The target was a tetratricopeptide repeat protein from Gammaproteobacteria: MKKVLILALAIVLSGCASQVQKGAITLAYSNFEDRDYEDTLIYINQAENAKETSAELKAELTYLKARTYEKMGKYSDAKALYGYLVEQHPQSQYSYLAKEKLENRL

The starting binder was a nanobody, numbered here sequentially: QVQLQESGGGLVQAGGSLRLSCAASGRITDDYSFGWFRQAPGKEREFVATILLEDDITYYTDSVKGRFTISRDNAKNTVYLQMNSLKPDDTAVYYCAAKRYPRGLLDSASSYEYWGQGTQVTVSS

Predicted starting complex, target first:
Amino acid sequence: MKKVLILALAIVLSGCASQVQKGAITLAYSNFEDRDYEDTLIYINQAENAKETSAELKAELTYLKARTYEKMGKYSDAKALYGYLVEQHPQSQYSYLAKEKLENRL
Amino acid sequence: QVQLQESGGGLVQAGGSLRLSCAASGRITDDYSFGWFRQAPGKEREFVATILLEDDITYYTDSVKGRFTISRDNAKNTVYLQMNSLKPDDTAVYYCAAKRYPRGLLDSASSYEYWGQGTQVTVSS
Repeated sequence: MKKVLILALAIVLSGCASQVQKGAITLAYSNFEDRDYEDTLIYINQAENAKETSAELKAELTYLKARTYEKMGKYSDAKALYGYLVEQHPQSQYSYLAKEKLENRL
Repeated sequence: QVQLQESGGGLVQAGGSLRLSCAASGRITDDYSFGWFRQAPGKEREFVATILLEDDITYYTDSVKGRFTISRDNAKNTVYLQMNSLKPDDTAVYYCAAKRYPRGLLDSASSYEYWGQGTQVTVSS
């Protein structure tokens, strides 16, 4: 009985962690669009902390963070994250986008 | 809400050129990306090209690189696909799509929120 309830609760909590992560991602993008860059960074952090990120999600959130720093005029921080993407996520589309930023847009 | 309408499709001989237009209306901000997808009869919809409005970064599927060019107007409410050196394999219904960049993969149809109704491109041999 208790082991089944604990397992059922763990399954529900895992589903809640996924919904919290999805919500944080949505709020990160919404704040980015609204030019609320400090809040964008907060929600990226919440998305990363809510649930373990896949390599592709990590690349996506890192790219959004780099874009956010770029919008804040924090170009050294943005460049560091674009460099991270090129070096650590070479097969990701976000690595392609980061390379374009480093070569032509910063 | 964003609405998309494609135009410029038609019949063209192999080796010819065609220019597709995608007119966007509604709230368009610089954070949007626009893509072209195509679907041939009996095949799955495939990615063609994307442009990111803020910085004009473009991304192409390999089979169209060097032949197709995605671009936009200065007002950023019309996106173009210039198709050169057309082949019979390019025959498809072409769809314009839009999403808030940088959400999701550029070449994943499921990441795009808004879609046009399509325009037919037919390349005769």

All structures and effects on binding were computed rather than measured.

The first design combined T29N, Y101M, P102T and L105V, and was predicted to bind less strongly than its parent, the starting nanobody. In CDR3, P102 had rested on target Y63 and made a backbone hydrogen bond to target Y94; threonine did neither, and V105 only grazed target Q93. These losses plausibly mattered, although no swap was isolated.

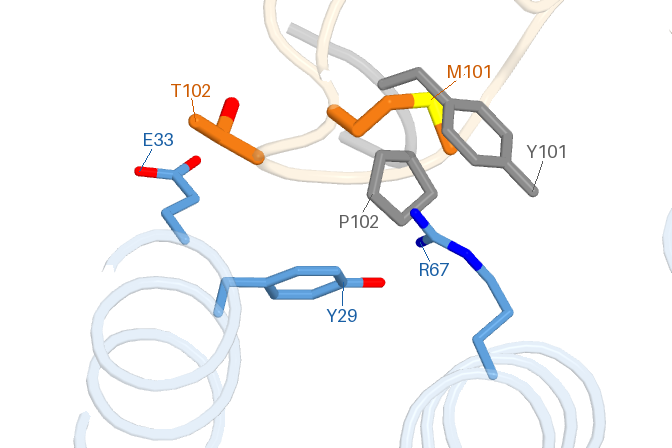
P102T and Y101M near target Y29, E33 and R67, with the old binder laid onto the new pose (old side chains gray, new ones orange, target residues blue). Only one of the repeated predictions is pictured each time, with dashes for its possible hydrogen bonds; the description keeps to bonds found in a majority of the models.

The P102M swap alone was neutral for predicted affinity and was not kept. Methionine reached target R67 as well as Y63, but the backbone bond to target Y94 disappeared, suggesting that gains and losses cancelled.

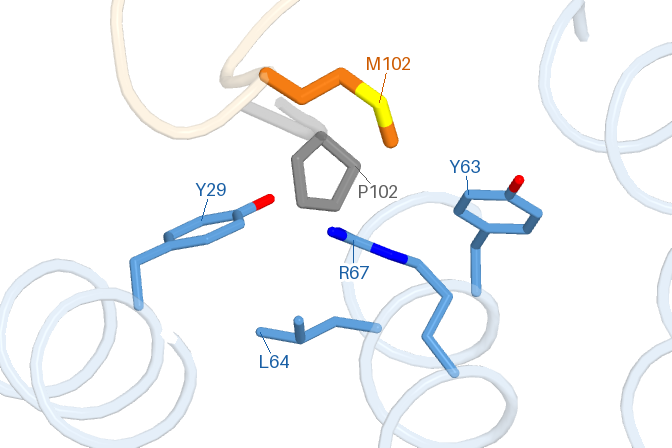
P102M beside target Y29, Y63, L64 and R67.

Engineered into the parent, L52F, Y59L, Y101L and P102M greatly loosened modelled binding. L101 settled against target Y29 and F32, but in CDR2, positions 52 and 59 gave up their packing on target L97 and Q93, respectively. Position 102 again lost its bond to target Y94.

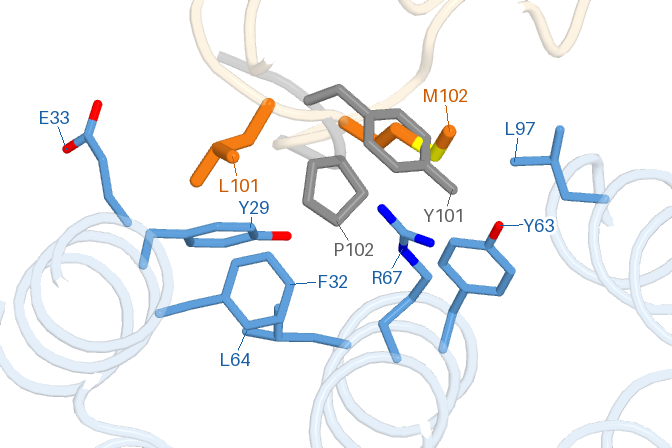
P102M and Y101L among target Y29, F32, Y63 and R67.

The R100L variant was predicted to bind worse. Leucine lay against target Y29 and E33 but could not replace arginine's salt bridge to the latter. New links from binder D31 and Y32 to target K71 and E33 apparently did not compensate.

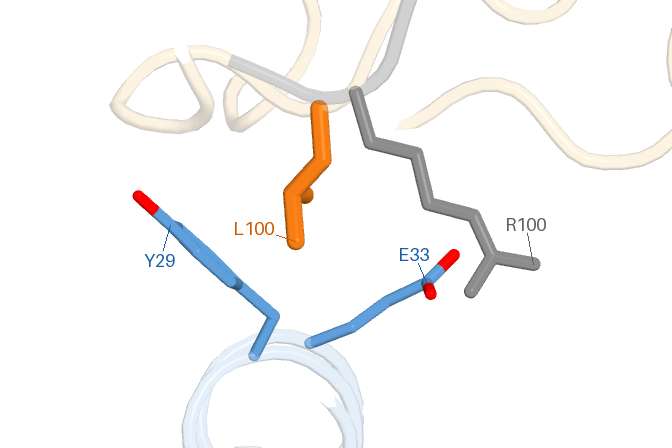
R100L beside target Y29 and E33.

A design carrying E54T, T58N, P102R and G104D seemed, by prediction, to bind far less strongly. It could not be placed reliably, leaving its contacts unknown. Threonine removed the charge that had paired with target R67 and K71, while D104 put an acid where glycine had bonded to target E60; either could have contributed.

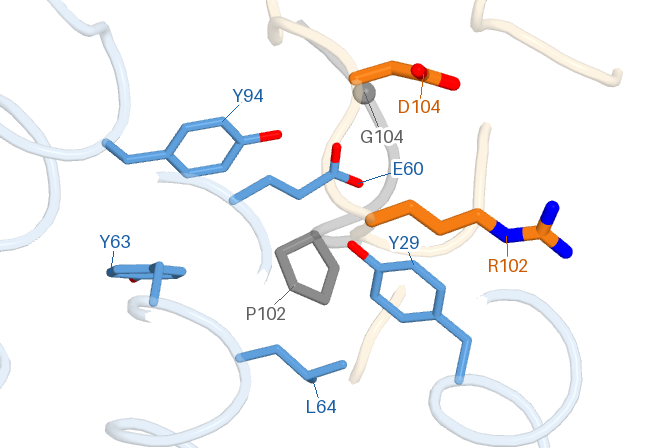
P102R and G104D laid onto the parent's pose, near target E60, Y63 and Y94.

Together, R100L, P102M, L106F and S108R enhanced predicted affinity, and this design became the parent. Where proline had packed only against target Y63, M102 also met target Y29, F32 and R67, and its backbone bonded to target Y29 and Y94. F106 leaned on target Q93, and R108 formed a salt bridge with target E56 where serine had no steady partner. L100 lay against target Y29 and E33. In CDR1, D31 paired with target R67 and K71 and Y32 bonded to target E33, while CDR2 lost several polar links. Since neither R100L nor P102M had helped alone, the benefit presumably came from the other swaps or the combination.

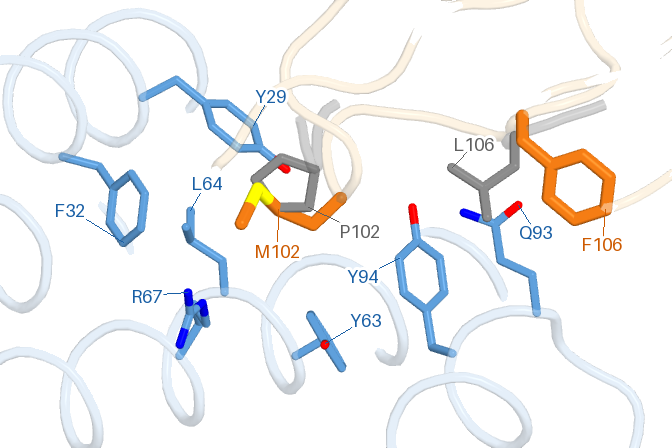
P102M and L106F among target Y29, F32, Y63, Q93 and Y94.

Introduced into this parent, I57S, Y101H, M102P and L105F loosened computed binding. S57 no longer reached target E100, and H101 kept tyrosine's hydrogen bond to target Y63 but not the one to R67. Proline also surrendered packing on target Y29 and R67. Added contacts, including F105 against target Y94, apparently fell short of repaying these losses.

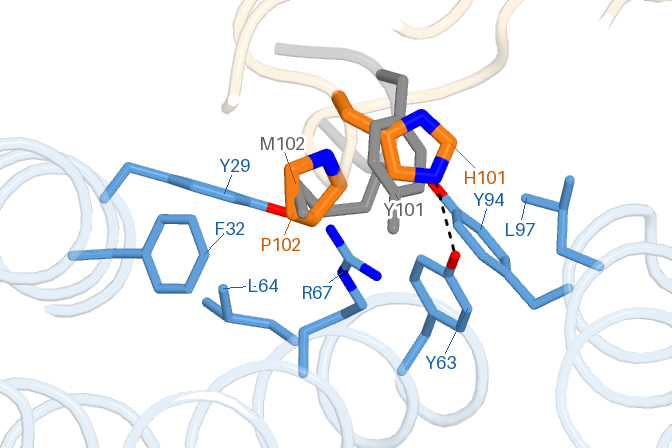
M102P and Y101H near target F32, Y63, R67 and L97.

The M102R variant was expected to bind far worse. Of methionine's packing partners, arginine retained only target Y29; both backbone bonds went, and the binder shifted. A positive charge was probably ill suited to this largely aromatic patch bordered by target R67.

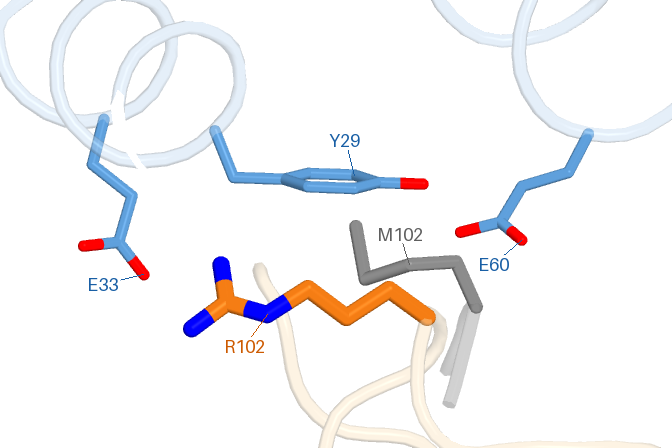
M102R near target Y29, E33 and E60, with the old binder laid onto the new pose.

The G104T variant appeared in the model to bind far less strongly than the parent. Glycine's backbone had bonded to target E60, Q93 and Y94, and only the Y94 bond survived. A branched side chain likely hindered the close approach or loop conformation that glycine allowed.

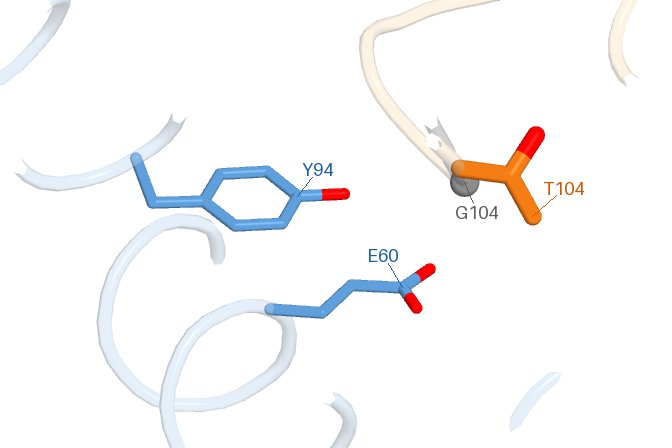
G104T beside target E60 and Y94.

The swaps L52Q, E54S, D55Y and R103K reduced predicted affinity. Y55 found packing on target K101 and N104, and K103 stayed against target Y29. However, serine could not maintain the salt bridges from E54 to target R67 and K101, and binder R108 parted from target E56, so lost charge pairing was a possible cause.

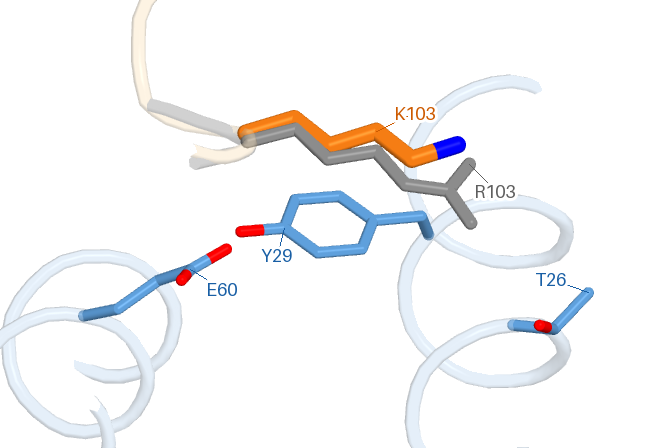
R103K near target T26, Y29 and E60.

Built into the parent, L100D sharply loosened modelled binding. It replaced packing on target Y29 and E33 with a negative charge close to that same glutamate, and binder D31 and Y32 lost their polar links. Repulsion was a likely reason, consistent with arginine having outperformed leucine here in the starting nanobody.

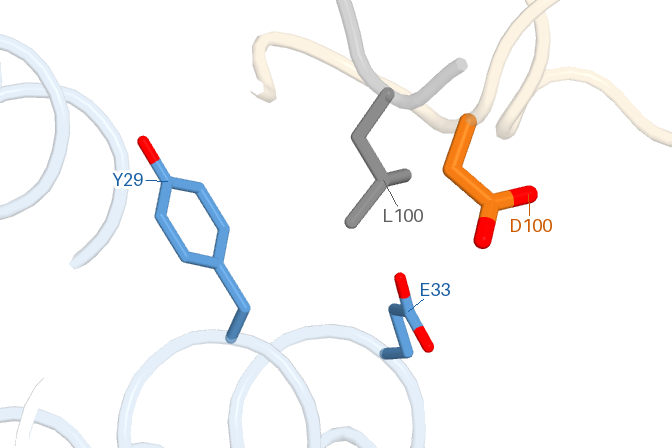
L100D beside target Y29 and E33.

The L105F variant was predicted to bind far worse. Both side chains lay against target E56 and Q93, so the contacts did not explain the result, nor why the earlier combination containing this swap had suffered less.

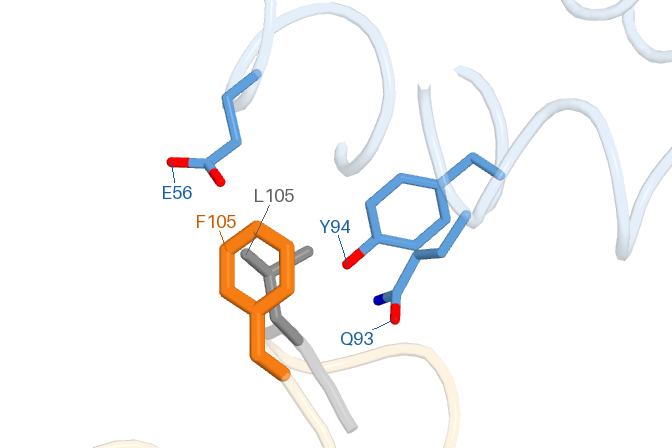
L105F beside target E56, Q93 and Y94.

The calculations suggested that the R103F variant bound far less strongly. Phenylalanine still touched target Y29, but salt bridges rearranged elsewhere and binder Y101 left target L97. Arginine's charge or flexibility may have suited a site near target E60, although it formed no salt bridge there.

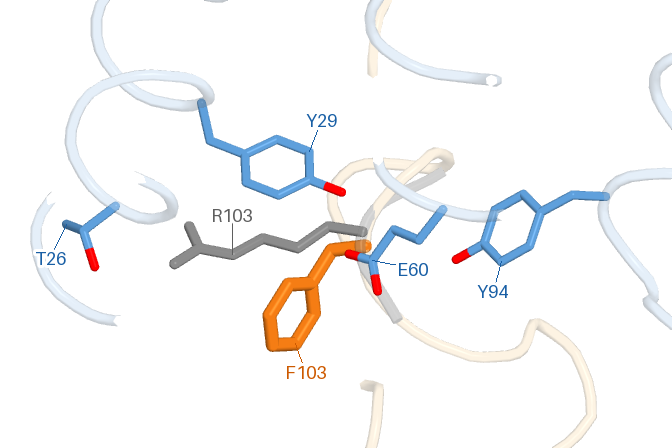
R103F near target T26, Y29, E60 and Y94.

The I57L swap enhanced predicted affinity and was carried forward into a new parent. This CDR2 residue rested on target E100 both before and after. Leucine's different branching may have fitted better, but the contacts revealed no cause.

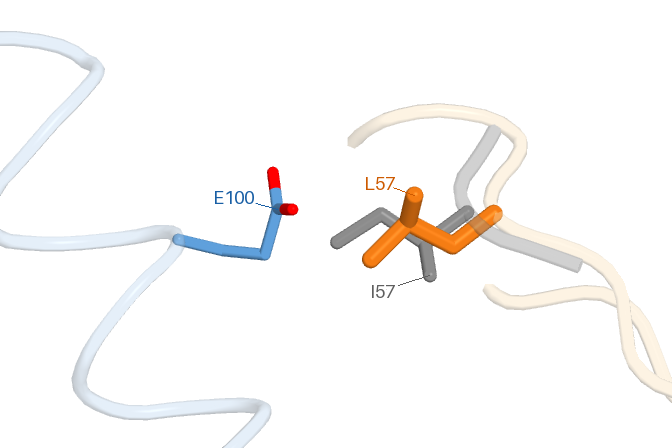
I57L beside target E100.

Engineered into that parent, L52M, L57D, R103G and G104I greatly loosened predicted binding. No dependable pose emerged. An acid at the position facing target E100, removal of the side chain on target Y29 and added bulk at binder position 104 were all plausible liabilities.

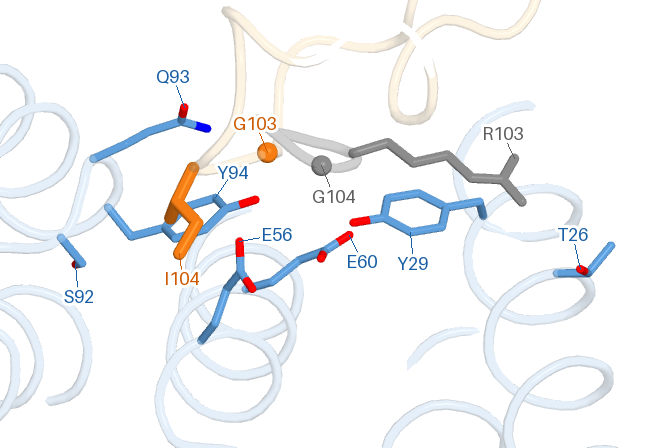
G104I and R103G laid onto the parent's pose, near target Y29, E60, Q93 and Y94.

The design with Y59M, R103A, G104T and L105I was computed to bind far worse, and its placement was also uncertain. It altered three consecutive residues that had engaged target Y29, E56, E60, Q93 and Y94. G104T had been very costly alone and may have sufficed to explain the decline.

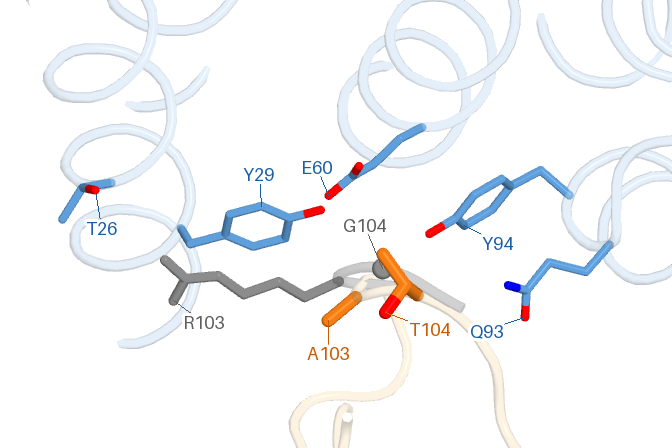
G104T and R103A near target Y29, E60, Q93 and Y94.

The R103S variant seemed, in the model, to bind less strongly than the parent. Serine maintained contact with target Y29, and binder M102 gained packing on target R67, so the contacts offered little explanation. As with phenylalanine, merely touching that tyrosine appeared insufficient to replace arginine.

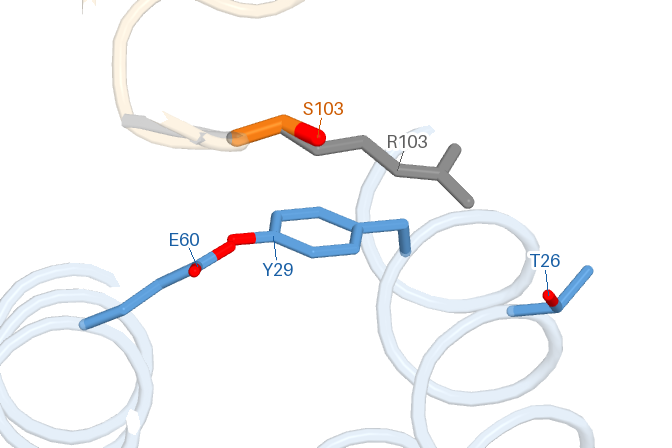
R103S near target T26, Y29 and E60.

The swaps L52F, E54I, Y101K and F106P greatly reduced predicted affinity, and no reliable complex was obtained. Isoleucine removed the acid that had paired with target R67 and K101, and lysine replaced a ring lying against target Y63 and L97. Proline, which constrains the backbone and lacks an amide hydrogen, may have disrupted the bond from position 106 to target Q93. Their separate effects remained unknown.

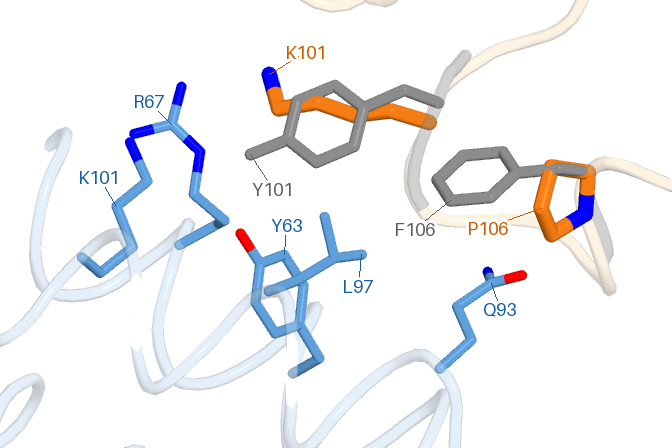
Y101K and F106P laid onto the parent's pose, near target Y63, R67, Q93 and L97.

The best design overall carried I57L, R100L, P102M, L106F and S108R, had a confidently modelled interface, and was predicted to bind far better than the starting nanobody: QVQLQESGGGLVQAGGSLRLSCAASGRITDDYSFGWFRQAPGKEREFVATILLEDDLTYYTDSVKGRFTISRDNAKNTVYLQMNSLKPDDTAVYYCAAKLYMRGLFDRASSYEYWGQGTQVTVSS

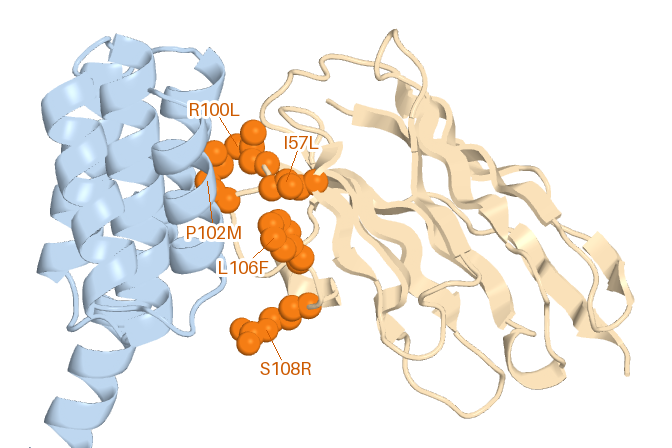
The whole final complex, with the target pale blue, the binder pale orange and the side chains that differ from the start as orange spheres.

Taken together, the predictions favored a binder whose CDR3 lay closely against the target's helices. At its center, flexible, nonpolar M102 covered target Y29, F32 and Y63, while G104, with no side chain, made backbone bonds to target E60, Q93 and Y94. Binder Y101 supplied an aromatic ring and hydrogen bonds around target Y63, R67 and L97. Arginine was preferred at 103, and leucine at 105 and 57. L100, M102, F106 and R108 were supported only as a set. Around this core, complementary charges joined binder D31 and E54 to the basic patch of target R67, K71 and K101, and binder R108 to target E56. The predictions argued most strongly against an acid at binder position 100, arginine at 102, replacing glycine at 104, and phenylalanine at 103 or 105.